Researcher: The target is a nonstructural protein from Microviridae sp.: MVLNAYSIYDVKAANYRTPFFCSTNGMATRMFSDLAADQQSIVFKHPDDFKLYFIGTFDDYSGELDRVNVPEFLATASDFMAKA

The starting design is a 94-residue minibinder: FLEEALEELIEYMESRGWEALDKKIFEEKGYILVLFRRKRDGRWEYQVRQQLYYEDDDEPGVYMLFFFDDYDDAKDLYEEIVNGVEPFEILLRN

Computed backbone of the complex, before any changes:
């Protein structure tokens, strides 16, 4: 099965975190939105510092990772924060 | 619904050579968790796999796959999740 691979970029650490997988960008965005709403997550605490990217595909049958040349920006966590 | 999803996952993974060593359903949180192993080229590899289901969807919304060369490392992560550590916290560790 081929899955879309995503990573959360930490602007302050200047690195991409461990990938997770979804079938669509919409599901990945929903997961990231839930993480930004979780008061215990570092993403909630620093929402301008965490950005969601699509980074490629992963085939869980072959183990083949097919990365994109340039990660595709999807959202910043602050995009989901409610205005006071 | 999650019992059927778990059976389907294990059947799927067995067809790829993976053996389920342990499993758990989190009904309230809507996810399934499995510890898998596979022997390939004379060495063991391990996968801690979590699949999150939104509402009554038959398809997982989110997949989290963690691969290890060492059983103890894989088992430690599996037990952390069983004991309530959120997998997303693990994704965000330095």
């Amino acid at each position: 099965m081929v899955l879309n691979a995503y990573s959360i970029y930490d602007v302050k650490a200047a690195n991409y975190r461990t990938p997770f997988f979804c079938s669509t960008n919409g599901m990945a965005t929903r997961m990231f939105s839930d993480l930004a709403a979780d008061q215990q997550s570092i993403v909630f605490k620093h929402p301008d510092d965490f950005k969601l990217y699509f980074i490629g595909t992963f085939d869980d049958y072959s183990g083949e990772l097919d990365r994109v040349n340039v990660p595709e920006f999807l959202a910043t966590a602050s995009d989901f924060m409610a205005k006071a | 619904f999650l019992e059927e999803a778990l059976e389907e996952l294990i059947e799927y993974m067995e067809s790829r050579g993976w053996e389920a060593l342990d499993k758990k359903i989190f009904e309230e949180k809507g996810y399934i968790l499995v510890l898998f192993r596979r022997k390939r080229d004379g060495r063991w590899e391990y996968q801690v796999r979590q699949q999150l289901y939104y509402e009554d969807d038959d398809e997982p919304g989110v997949y989290m796959l963690f691969f290890f060369d060492d059983y103890d490392d894989a088992k430690d992560l599996y037990e952390e999740i069983v004991n309530g550590v959120e997998p997303f916290e693990i994704l965000l560790r330095n």

What does the site look like?

Modeller: Binder Y63 pairs backbone to backbone with target F21, while binder L65 and L91 cover target F21, F58 and F20. Binder F88 and L92 meet a hydrophobic patch including target M31, L35, I42 and V43, and binder Y12 and R49 engage target D60. All structures and binding changes here are computed, not measured in the lab.

Researcher: Does the Y54L, M64E, R93K mutant lose or gain affinity?

Modeller: It loses a great deal of predicted affinity, with no reliable pose. In the parent sequence, Y54 rests on target M27 and R30, M64 grazes target F20, and R93 has a backbone hydrogen bond to target R17. A charge near F20 may be costly, but no change is isolated.

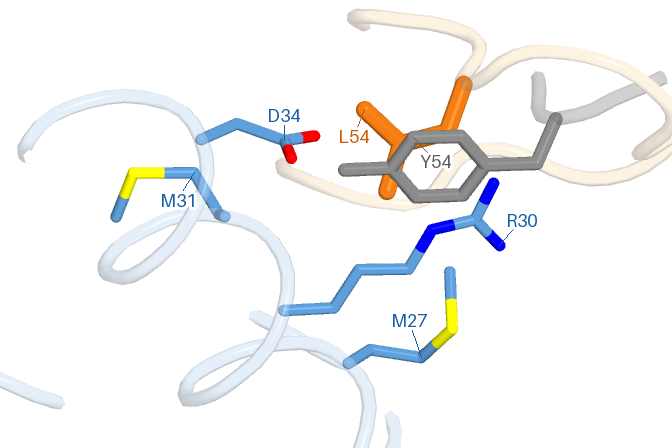
Y54L near target M27, R30 and M31, with the old side chain gray, the new one orange and target residues blue. Here and below, any dashes link polar atoms that lie close in one sampled model; the text goes by what most predictions agree on, which may be fewer bonds.

Researcher: If Y54H, L65A and L91E were made, would binding suffer?

Modeller: Yes, predicted binding suffers badly, and the binder cannot be placed with confidence. L65 normally covers target F21 and F58, and L91 target T18 and F20. Shrinking one and charging the other probably undermines that packing.

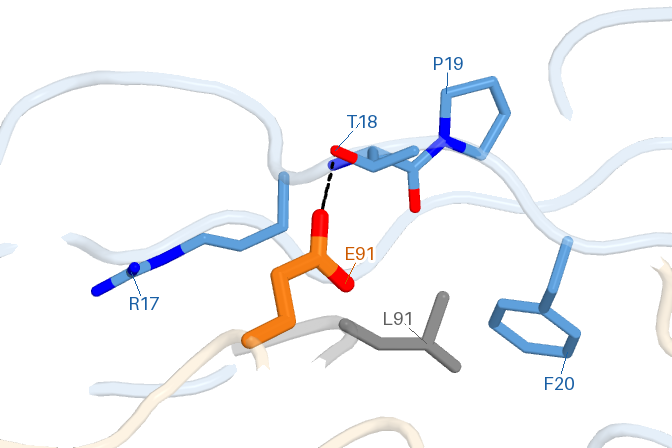
L91E beside target T18, P19 and F20.

Researcher: Is R16L, G61F, L91Q better, worse or a tie?

Modeller: Worse, as modelled. L16 still touches target Y61, and F61 reaches target M27, R30 and M31. Q91 trades packing on target F20 for a hydrogen bond to the target P19 backbone, possibly a poor exchange.

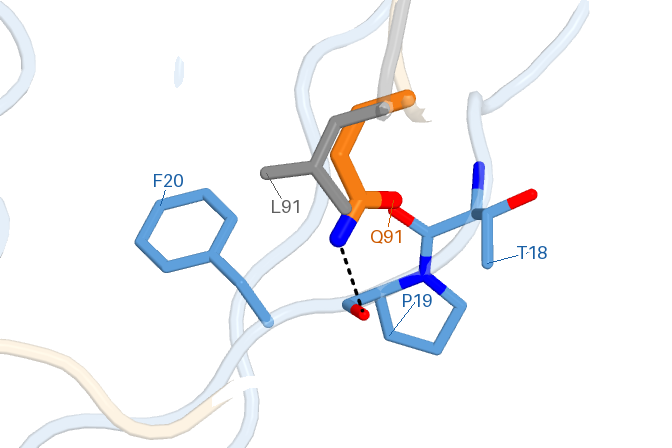
L91Q with target T18, P19 and F20.

Researcher: Would Y63I bind less well than the parent sequence?

Modeller: Yes, less well in the prediction. Isoleucine keeps the backbone bond to target F21 and contact with target L3, but stops packing against target M1 and F21. The aromatic ring's reach appears to matter.

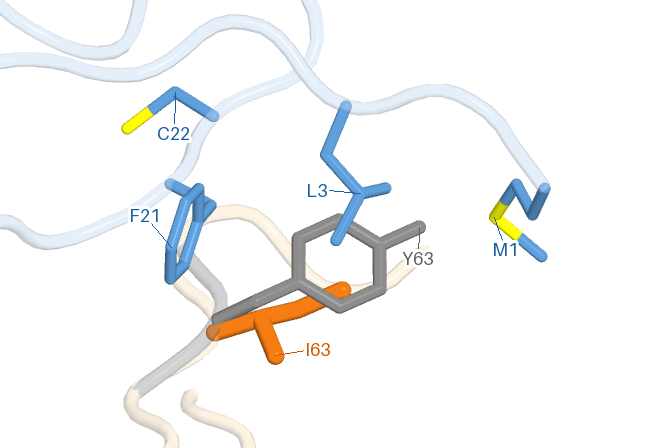
Y63I among target M1, L3 and F21.

Researcher: Does affinity rise or fall with F66L, F88A and R93N?

Modeller: Predicted affinity falls steeply, and no dependable complex emerges. F66 only brushes target T18, and R93 bonds to target R17 through backbone, so I suspect the loss of the F88 ring from target M31 and L35.

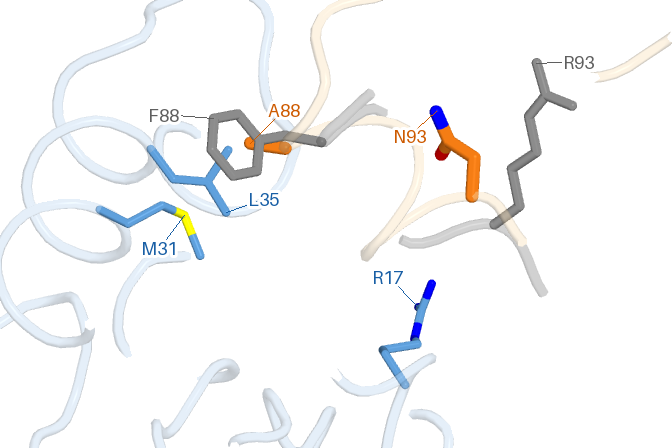
F88A and R93N near target R17, M31 and L35.

Researcher: Would Y12F, F67L and N94H hurt binding?

Modeller: Yes, it is expected to suffer. Lacking the hydroxyl, F12 loses hydrogen bonds to target D60 and the target M1 backbone. L67 leaves target F58, and H94 drops the hydrogen bond to target R17. Any of these could contribute.

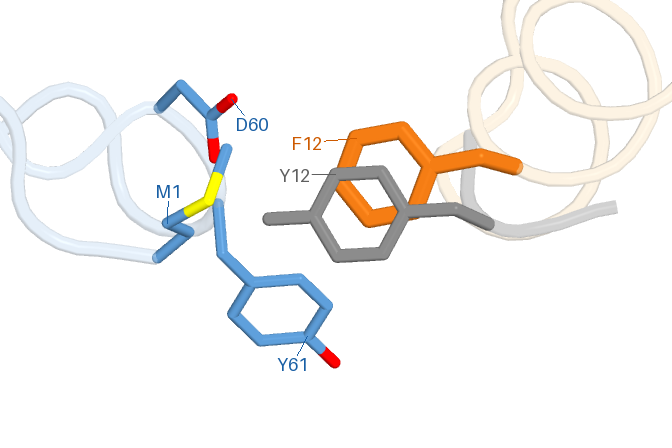
Y12F beside target M1, D60 and Y61.

Researcher: How would you rate Q47E, F88W, L91I?

Modeller: Better in the prediction, so this becomes the parent sequence. Where F88 meets target M31 and L35, the larger W88 meets target L35, Q40 and S41. I91 keeps its packing and adds a backbone bond with target T18. Position 47 makes no lasting contact either way, and no single change can take the credit.

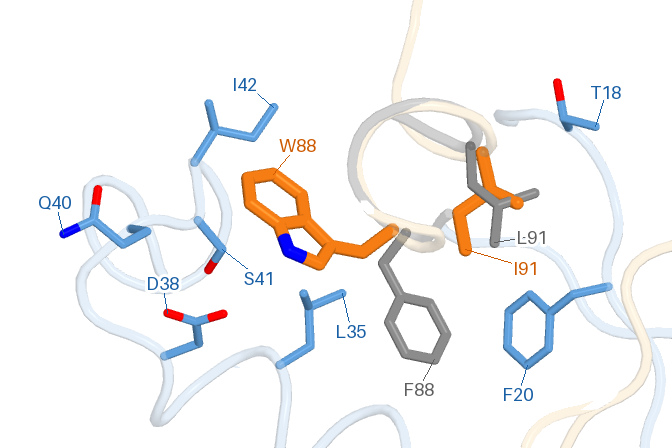
L91I and F88W with target T18, F20, L35, Q40 and S41.

Researcher: Would R16K, G61A, L65R bind less well?

Modeller: Yes, far less well as computed, with no trustworthy pose. Beforehand, R16 lies against target Y61 and G61 skims target M27. The likeliest cause is L65R, which puts a charge where leucine covers target F21 and F58.

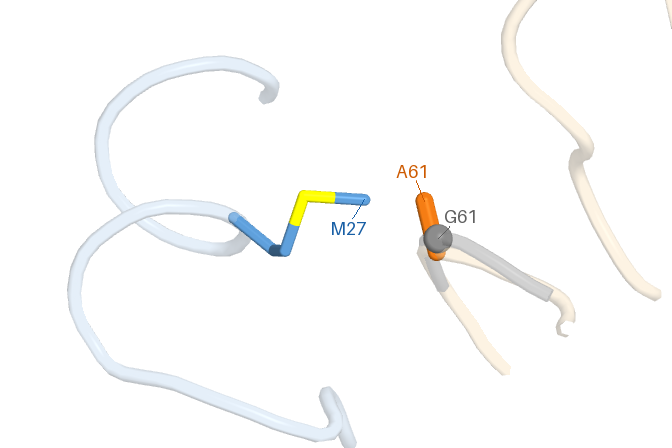
G61A next to target M27.

Researcher: Does R16G lose or gain affinity?

Modeller: It gains predicted affinity and is carried forward. Glycine gives up most of the contact with target Y61, while binder S15 gains a backbone hydrogen bond to that residue. Removing the long side chain may let this bond form.

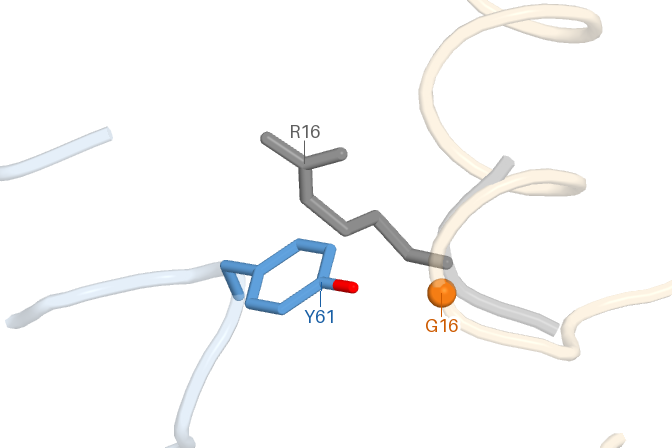
R16G beside target Y61.

Researcher: With Y54I, G61A and D76R, would binding suffer?

Modeller: No, modelled binding improves, and all three join the parent sequence. Position 54 shifts from target M27 and R30 to M27 and M31, and the new methyl of A61 settles on both methionines. Compact nonpolar groups plausibly suit that surface, though the effects are not separated. Position 76 has no steady target contact.

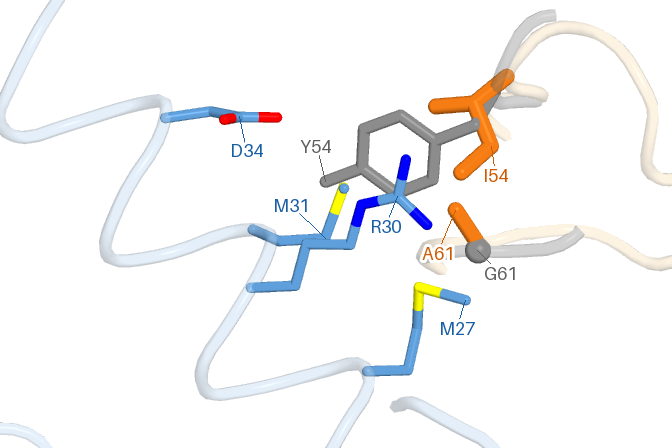
Y54I and G61A with target M27, R30, M31 and D34.

Researcher: Is S15E better, worse or a tie?

Modeller: A predicted tie, so serine stays. E15 loses the backbone bond to target Y61, which suggests that this bond alone does not explain the gain from R16G.

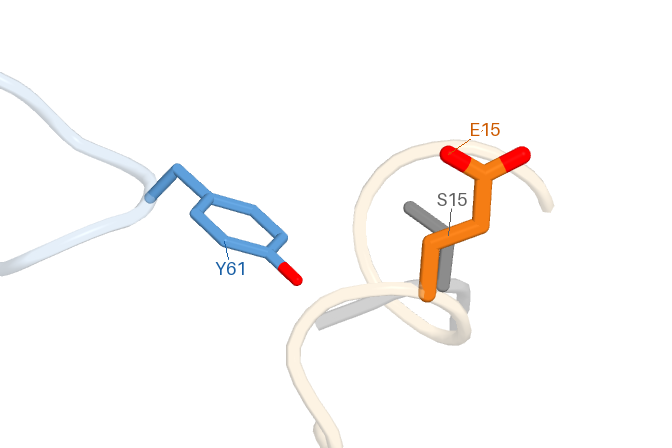
S15E next to target Y61.

Researcher: Would D73R weaken binding?

Modeller: No, it is expected to bind about as well, and is not kept. Neither residue holds a contact with the target, which may be why reversing the charge is tolerated.

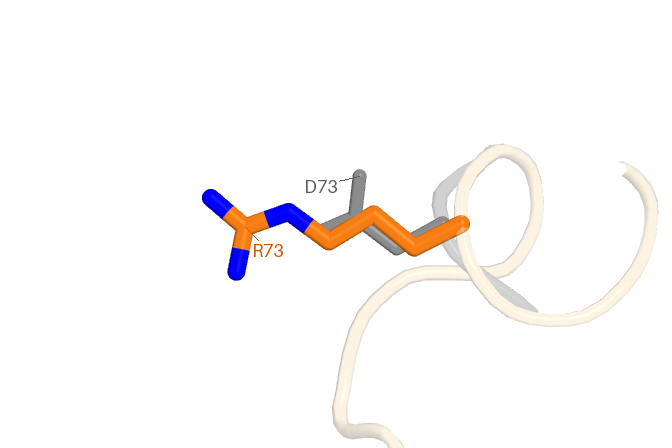
D73R, with no target residue close enough to draw.

Researcher: Does L92N gain or lose affinity?

Modeller: It loses predicted affinity heavily. Leucine nestles among target I8, L35, I42 and V43. Asparagine retains only I42 and loses the backbone bond to target R17. A polar amide seems ill suited to this hydrophobic pocket.

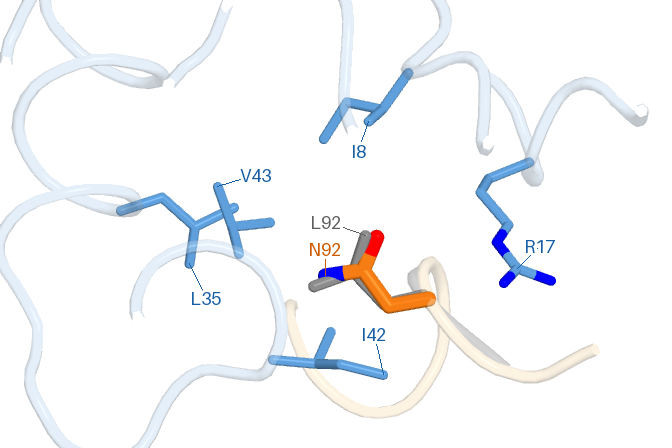
L92N among target I8, R17, L35, I42 and V43.

Researcher: If Q50L were made, would binding suffer?

Modeller: No, computed binding improves, and L50 enters the parent sequence. Neither side chain touches the target consistently, so the contacts do not explain the gain.

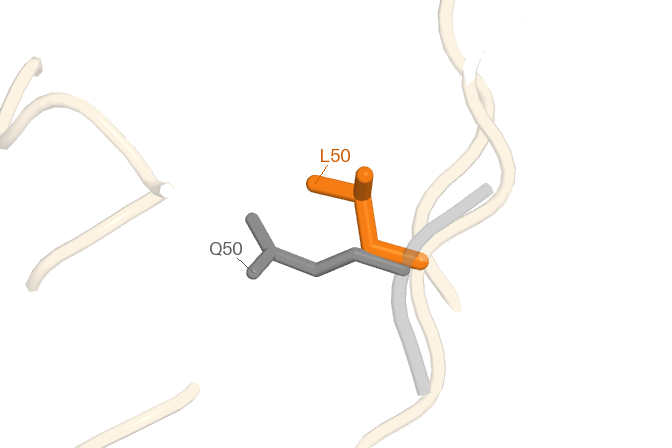
Q50L, with no target residue near enough to show.

Researcher: Where does Y12H, A61G, L65F stand against the parent sequence?

Modeller: Far worse, by prediction. H12 loses the hydrogen bonds to target M1 and D60, G61 only grazes the target methionines, and binder I91 loses its backbone bond with target T18. F65 adds contact with target L3, evidently without offsetting the rest.

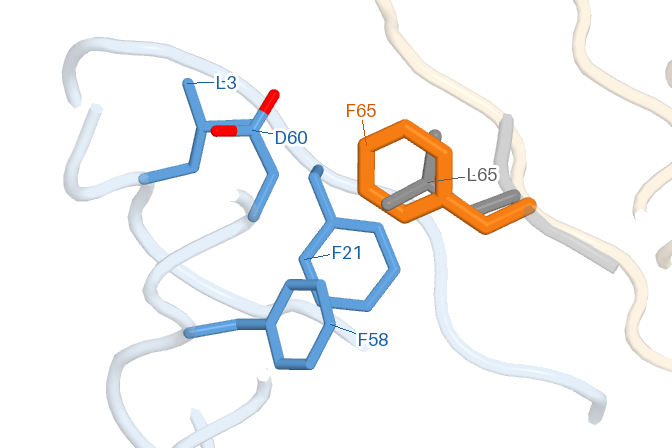
L65F with target L3, F21, F58 and D60.

Researcher: Would I54Y, L92F, N94R bind less well?

Modeller: Yes, less well as modelled. Y54 gains hydrogen bonds to target M31 and D34, and F92 extends to target F50, but R94 replaces a hydrogen bond to target N15 with a positive charge near target R17. Repulsion or crowding of the pocket may outweigh the added contacts.

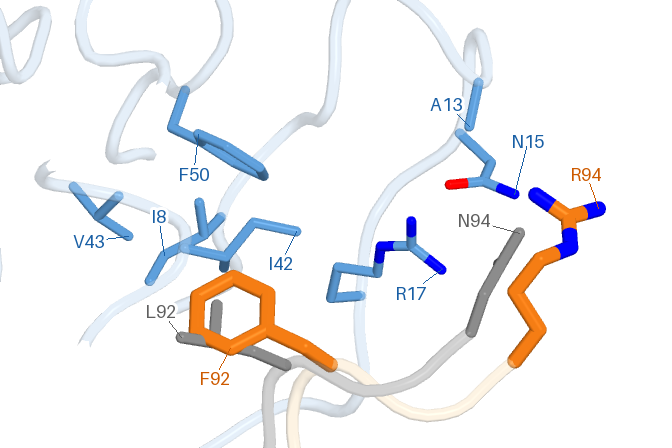
L92F and N94R near target I8, N15, R17, I42 and F50.

Researcher: Which way does affinity move with L65F, I91L and L92V?

Modeller: Sharply down, in the prediction. L91 lacks the backbone bond with target T18, and the shorter V92 no longer reaches target I8, L35 or V43. An underfilled pocket is a plausible cause, though F65, despite new contacts with target L3 and D60, may also contribute.

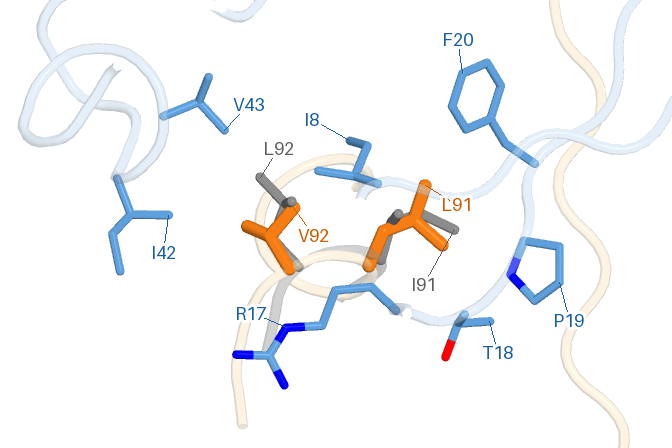
L92V and I91L with target I8, T18, F20, I42 and V43.

Researcher: Would binding suffer with I54V?

Modeller: No, it is predicted to hold steady, and isoleucine stays. Valine keeps target M31 but leaves target M27, so that contact appears dispensable at this position.

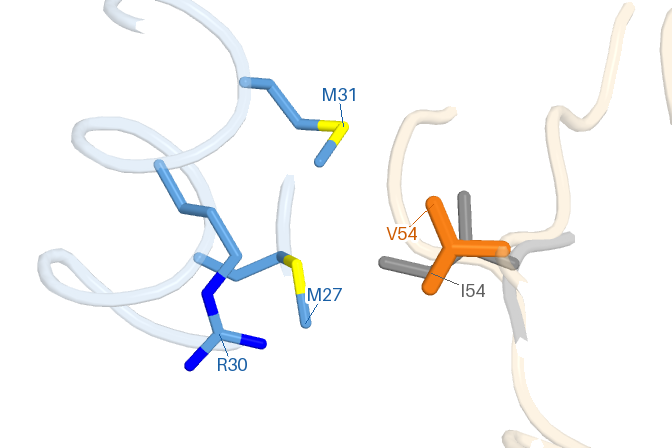
I54V beside target M27, R30 and M31.

Researcher: Which design comes out best overall?

Modeller: The one carrying R16G, Q47E, Q50L, Y54I, G61A, D76R, F88W and L91I. Its modelled interface is confident, and its predicted binding is far better than the starting design's: FLEEALEELIEYMESGGWEALDKKIFEEKGYILVLFRRKRDGRWEYEVRLQLYIEDDDEPAVYMLFFFDDYDDAKRLYEEIVNGVEPWEIILRN

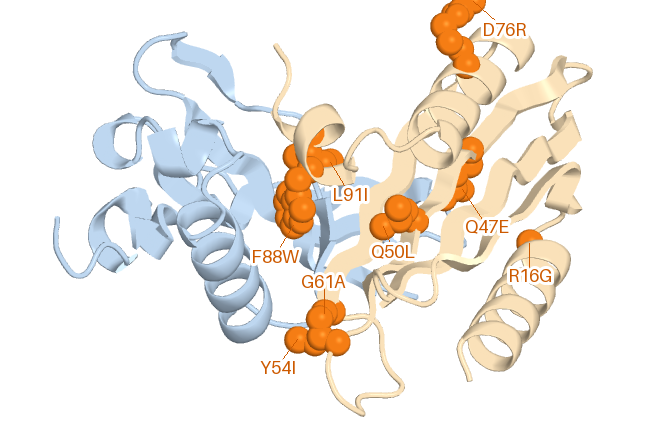
The whole final complex, with the target pale blue, the binder pale orange and side chains that differ from the start as orange spheres.

Researcher: What does this target want from a binder?

Modeller: The predictions favor well-fitted hydrophobic side chains around backbone pairing with target F21 and T18. Single changes give the clearest evidence: leucine at binder 92 for the pocket of target I8, L35, I42 and V43, tyrosine at binder 63 over target M1, L3 and F21, and glycine rather than arginine at binder 16. Binder L50 also helps, for reasons the contacts do not show.

Combined changes suggest binder L65 and F67 against target F58, binder W88 and I91 around target F20, and binder A61 beside target M27 and M31, where either isoleucine or valine serves at binder 54. The favored design also keeps polar links from binder Y12 and R49 to target D60, binder E55 to target R30, and binder N94 to target N15.

The predictions argue against a polar residue at binder 92 and, less certainly, against resizing it, charging binder 65 or 91, shrinking binder 88, removing the hydroxyl of binder Y12, or placing a positive charge beside target R17. Extra contacts alone do not ensure better predicted binding.